# Nanobody variants against the putative O-acetyl transferase WbbJ

The target was the putative lipopolysaccharide biosynthesis O-acetyl transferase WbbJ from Methanomethylovorans.

Target sequence: MSVCSVIRALLVRTIAIVGKNTRIRKNLYVNSFRKLSIGSNCFINRGVQFDCSGRVSVGDNCSIGFNVLVTTSTHLEKDRVGEDERTVIGEAVIIGNGVWIGANSTILPGTEIGDNCIIAAGAVVKGKLDPSGVYAGVPARRIRDTSGIAEKRI

Starting nanobody, numbered sequentially along the chain: QWQLVESGGGLVQAGGSLRLSCTASGFTFSDFVMGWYRQTAGNEREWVAAINPNGILYYADSVKGRFTISRDNAKNTVYLQMNSLKPEDTAVYYCAAGDFGGGDFLEGVKYWGQGTPVTVSS

Folding the sequences together gives this model.
């Protein structure tokens, strides 16, 4: 058992909302912990990045694969006036409960992922994803309904 | 050097049961999503089941209700209990470690076992 992932989650919990039994592996990037919430029983793999210009919310029982990028940052398309002025807009990302996000996926600003979705590895996700779907590709499309998403056995 | 070693495969009559085991070494087992894939001749590997480090379980539709995945982090071992076996379950079963999605998505698998053959006779 990796004691470091438990300790890391406890340390993050001092400055962000992190639920019980969540584990966080090494090389987590977060630019604003106040805008990050992660539920209970989650597994955040190594190298995950939360770009919190807007708020990022992750529900319970989620698994986020290594090197997943969750970004809320975008720019106004007319920010070229004056060239040294750039406006960063935060568009919230909401990830529901029981979501599994495969490695190397990118979750774009404003994305809402419904409960019990599976995001295939390497996907680029934008928009509102209805619950209980398997989504894949660039951009991600619903390729089938989920089955076999199970809660932790007691 | 990392290693995944499967065992428990064999020949069984339809309706019977088998328990597969996979023991890991050379990496931090408790940090990985563990899973089982299977492959029949001439086809790509098909995902069967997965269990994440926190014990959340996932199953393919074709095995749900018949197969049970579990892990013992103290023994670095993942198990697949296969009940009510059908001839279509005949395949080589592979243990896998990684960070991968459900279904047939192989891209998140970092380590593969050598495979253990399972034959279900009618």
């Amino acid at each position: 058992m990796s004691v470091c992932s438990v300790i890391r989650a406890l340390l993050v919990r001092t400055i962000a909302i992190v639920g019980k039994n969540t584990r966080i592996r090494k090389n987590l990037y977060v630019n604003s912990f106040r805008k990050l919430s992660i539920g209970s029983n989650c597994f955040i793999n190594r190298g995950v990045q939360f770009d919190c210009s807007g708020r990022v919310s992750v529900g319970d029982n989620c698994s986020i694969g290594f090197n997943v990028l969750v970004t809320t940052s975008t720019h106004l398309e007319k920010d070229r006036v004056g060239e040294d002025e750039r406006t960063v807009i935060g568009e919230a990302v909401i990830i529901g409960n029981g979501v599994w996000i495969g490695a190397n996926s990118t979750i774009l600003p404003g994305t809402e992922i419904g409960d019990n979705c599976i995001i295939a590895a390497g996907a680029v996700v934008k928009g509102k994803l209805d619950p209980s779907g398997v989504y894949a590709g660039v951009p991600a499309r619903r390729i089938r309904d989920t089955s076999g998403i199970a809660e932790k056995r007691i | 050097q990392w290693q995944l070693v499967e065992s428990g495969g064999g020949l069984v009559q339809a309706g019977g049961s088998l328990r597969l085991s996979c023991t890991a070494s050379g990496f931090t087992f408790s940090d990985f999503v563990m899973g089982w894939y299977r492959q029949t001749a001439g086809n790509e590997r098909e995902w069967v089941a997965a269990i994440n480090p926190n014990g959340i379980l996932y199953y393919a539709d074709s095995v749900k209700g018949r197969f049970t995945i579990s892990r013992d982090n103290a023994k670095n071992t993942v198990y697949l209990q296969m009940n009510s076996l059908k001839p279509e379950d005949t395949a080589v079963y592979y243990c896998a470690a990684g960070d991968f999605g459900g279904g047939d998505f192989l891209e998140g698998v970092k380590y593969w076992g050598q495979g253990t053959p399972v034959t279900v006779s009618s």

All structures and effects here are computational predictions, unconfirmed by experiment.

## N54L+Y58D

These CDR2 edits brought a large predicted gain and gave the working design. The starting nanobody could not be placed reliably on the target, whereas this variant could. Its L54 lay against target C42, F43, N61, C62 and S63. Its D58 touched target I118, formed a salt bridge with R144 and hydrogen-bonded to S147. Leucine plausibly suited the aromatic ring, and aspartate the positive arginine, but this variant could not separate their contributions.

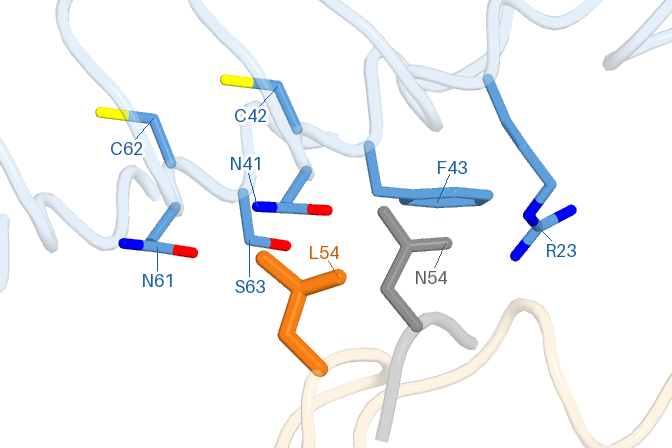
N54L beside target C42, F43, N61, C62 and S63, with the old side chain gray, the new one orange and target residues blue. Each close-up shows one of several predicted models, with close polar atoms joined by dashes; a bond that most other predictions lack is treated as absent in the text.

## I56G+D58N

The predicted effect of I56G+D58N was strongly negative. Binder I56 had rested against target W100, and binder D58 had paired with target R144; the variant had no dependable placement. Glycine removed a hydrophobic side chain and asparagine removed a charge, so either could have been responsible. Neither was kept.

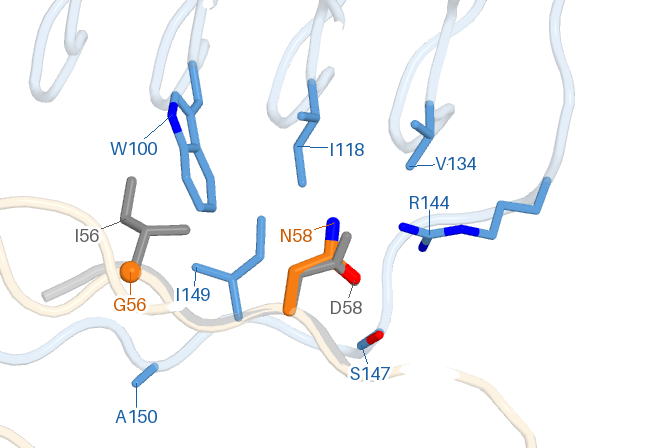
I56G+D58N laid onto the working design's pose, near target W100, I118 and R144.

## L57I+D99P

L57I+D99P made a much poorer predicted binder and was dropped. Binder L57 had touched target A150. In CDR3, D99 had contacted target G65, F66 and A103, hydrogen-bonding to N45 and the backbones of F66 and A103. No reliable arrangement remained. Proline lacks an amide hydrogen and restricts the backbone, which may have disrupted this network, although L57I could also have contributed.

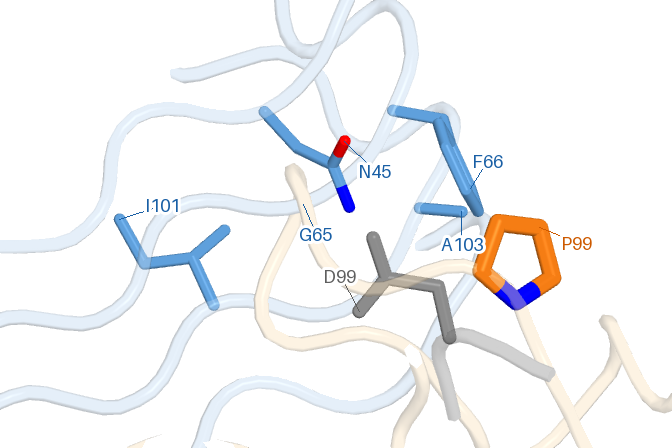
D99P superimposed on the working design's pose, with target N45, G65, F66 and A103.

## N52H+D104G

A large predicted loss followed N52H+D104G, leaving the working design unchanged. Like the asparagine before it, binder H52 touched target W100, and it added a hydrogen bond to S63. Binder position 104, however, lost its contact with target I143 and its salt bridge to R144. Elsewhere, the binder gained contacts around target S147, G148 and A150 but lost some with R25 and F43. The new interactions apparently did not make up for the old.

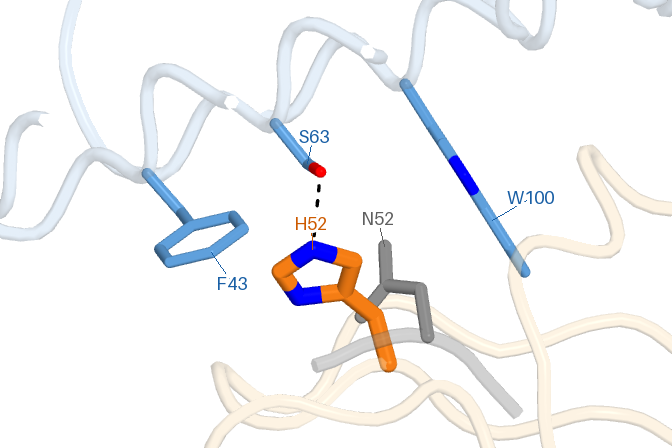
N52H among target F43, S63 and W100.

## D58Y

Restoring the starting tyrosine with D58Y was predicted to be very harmful. Without the aspartate that had engaged target I118, R144 and S147, the binder's position became uncertain. This single edit showed that binder L54 was not enough alone, and D58 stayed.

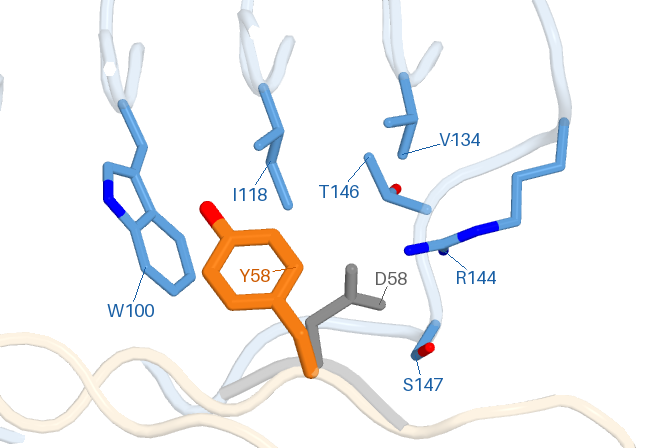
D58Y overlaid on the working design's pose, beside target I118, R144 and S147.

## E107W

E107W, in CDR3, gave a better predicted binder and joined the working design. The glutamate had only grazed target A121 and G122, whereas tryptophan settled against both. Such small residues leave the backbone accessible, probably offering a good surface for a broad ring. The gain came despite binder L57 losing contact with target A150, and binder F100 losing a backbone hydrogen bond to target W100.

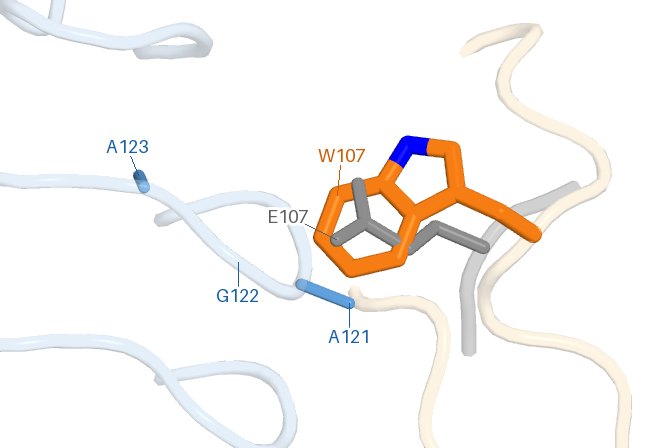
E107W next to target A121, G122 and A123.

## D58I

D58I produced a large predicted loss and was discarded. Isoleucine kept the contact with target I118 and reached W100, but could not form the salt bridge to R144. Binder W47 also lost touch with that arginine, while binder K64 gained a hydrogen bond to the backbone of target S147. Charge seemed to matter more here than added hydrophobic contact.

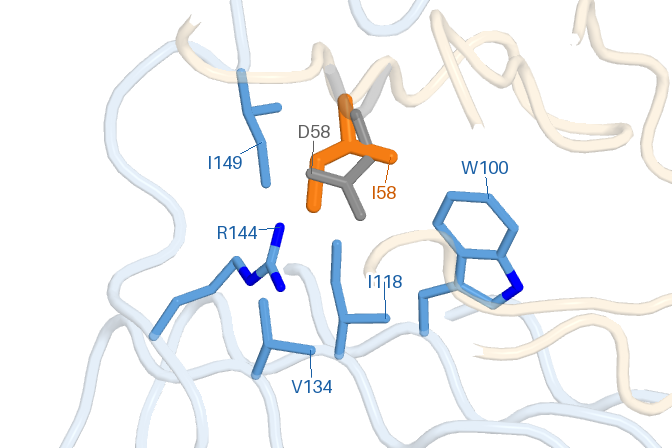
D58I with target W100, I118 and R144.

## N52W+P53T

The N52W+P53T variant was a far poorer predicted binder and was set aside. Binder N52 and P53 had leaned on target W100 and F43, respectively; afterward, no trustworthy pose emerged. Tryptophan may have been too bulky, or losing proline may have loosened CDR2.

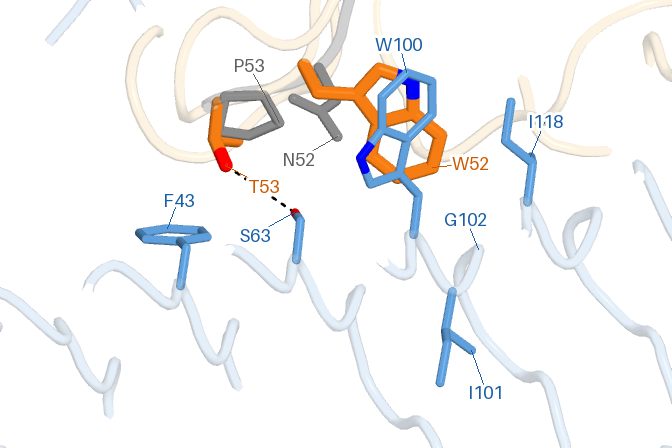
N52W+P53T near target F43, S63 and W100.

## N52Q+D58Y

For N52Q+D58Y the predicted effect was sharply negative, and neither edit was retained. Binder Q52 still touched target W100 and added S63, while binder Y58 met target W100 and I118 without the R144 salt bridge. The binder shifted, gaining interactions with target W100 and I143 but losing others with C42, F43 and R144. The missing charge was again a likely cause, though it was not isolated here.

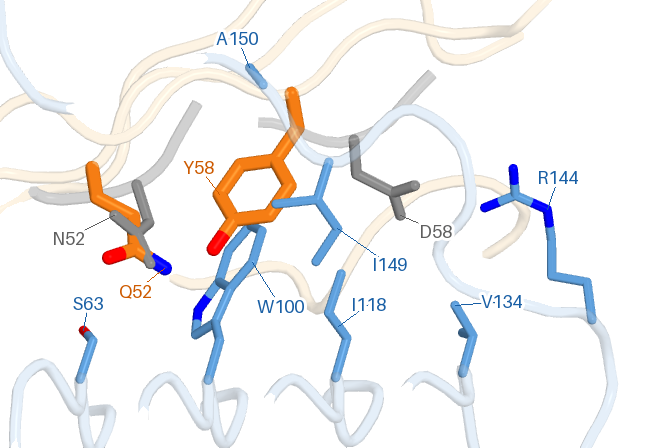
N52Q+D58Y beside target S63, W100, I118 and R144.

## G101I+F105W

Together, the CDR3 edits G101I+F105W were predicted to be very harmful and were rejected. Binder G101 had skimmed the target, and isoleucine made fuller contact with target W100, G102, I118 and A120. Binder F105 had brushed target A120, whereas tryptophan found no lasting partner. These contacts did not readily explain so large a loss.

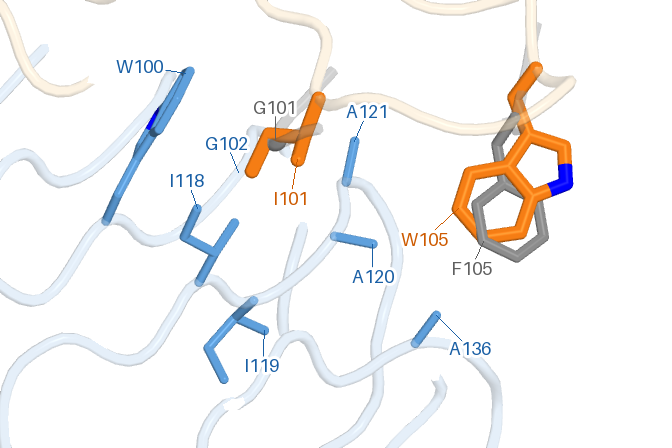
G101I+F105W around target W100, G102, I118 and A120.

## F32Y+D58G

F32Y+D58G led to a large predicted loss and was not adopted. Binder F32, in CDR1, had made no consistent target contact, while glycine at 58 removed the side chain that met target I118 and R144. The variant could not be positioned reliably. Earlier variants made D58G the likelier cause, without excluding an indirect effect of F32Y.

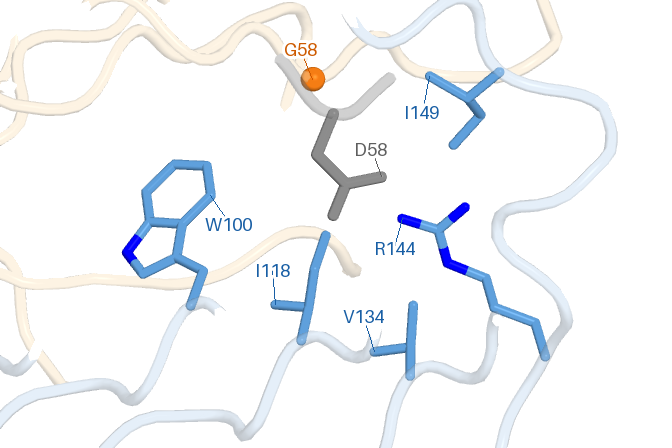
D58G near target I118, V134 and R144.

## G98A

G98A had a strongly negative predicted effect, so glycine stayed. Neither residue at this CDR3 position steadily touched the target, yet the pose moved. Binder D31 lost contact with target R25 and F43, and binder D99 with target G65, while contacts appeared at target S63 and A150. Glycine permits backbone conformations that alanine disfavors, so the added methyl group may have altered the loop.

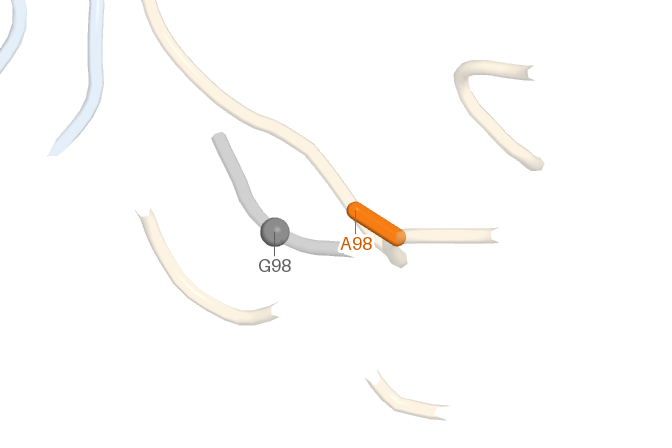
G98A, with no target residue near enough to be drawn.

## L54Y+L57Y

With L54Y+L57Y, the nanobody became a much poorer predicted binder, and both leucines were retained. Binder Y54 kept target C42 and F43, hydrogen-bonding to the C42 backbone, but exchanged N61, C62 and S63 for N41 and K152. Binder Y57 lay along target S147 through A150, where leucine had made only glancing contacts nearby. Binder N52 gained a hydrogen bond to target S63, and binder D31 lost contact with target R25. The larger rings may have disturbed the fit of CDR2, but neither was tested alone.

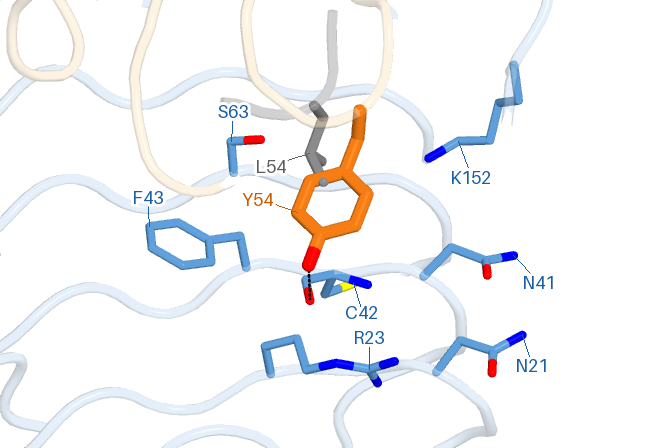
L54Y among target N41, C42, F43 and K152.

## S30W

S30W, in CDR1, was predicted to be harmful and was left out. Serine had had no regular target partner, and tryptophan only just reached target R23. Meanwhile, binder D99 lost contact with target G65, and binder W107 with target G122. Bulk at this edge may have unsettled contacts elsewhere.

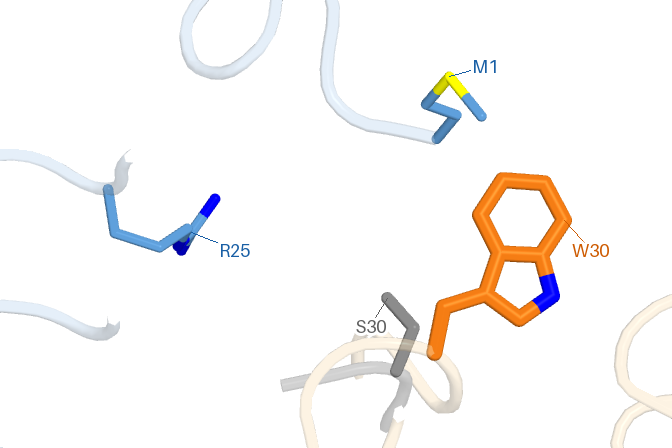
S30W with target M1 and R25.

## N52R+D58N

N52R+D58N caused a large predicted loss and was not carried forward. Binder N52 had touched target W100, and binder D58 had engaged target I118 and R144; the variant's placement was uncertain. The long arginine may have crowded its site, while neutral asparagine could not preserve the salt bridge.

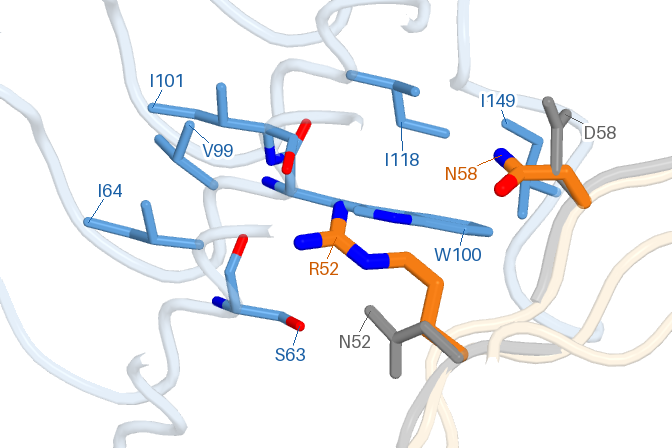
N52R+D58N laid onto the working design's pose, near target S63, W100 and I118.

## The final design and what the predictions favor

The best design carried N54L+Y58D+E107W. It was a far better predicted binder than the start, with a confidently modelled interface.

Final sequence: QWQLVESGGGLVQAGGSLRLSCTASGFTFSDFVMGWYRQTAGNEREWVAAINPLGILDYADSVKGRFTISRDNAKNTVYLQMNSLKPEDTAVYYCAAGDFGGGDFLWGVKYWGQGTPVTVSS

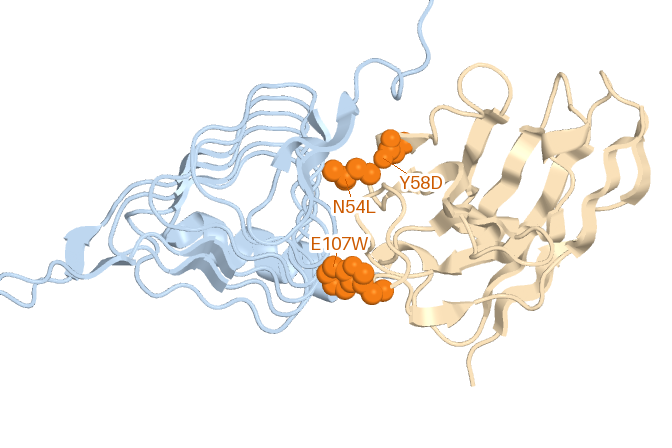
The whole final complex, with the target pale blue, the binder pale orange and side chains that differ from the start as orange spheres.

The predictions most clearly favor aspartate at binder position 58, opposite target R144. Every variant replacing it fared far worse, including the single edits to tyrosine and isoleucine. They also favor tryptophan at binder 107, against target A121 and G122. Leucine at binder 54 appears to suit the patch around target F43, although its contribution was never isolated.

The rest of the modelled interface rested on binder V33, N52 and I56 around target W100, binder P53 against target F43, and binder W47 against target R144. Binder D31 formed a salt bridge with target R25, and binder D99 hydrogen-bonded to the backbone of target F66.

The predictions favor preserving these contacts, keeping glycine at binder 98 and avoiding tryptophan at 30. More tentatively, since the evidence came from paired edits, they disfavor larger side chains at binder 52, 54, 57, 101 and 105, glycine at 56 or 104, and proline at 99. Overall, they favor hydrophobic contact placed where it leaves the charge pairing and the shape of the binder's loops intact.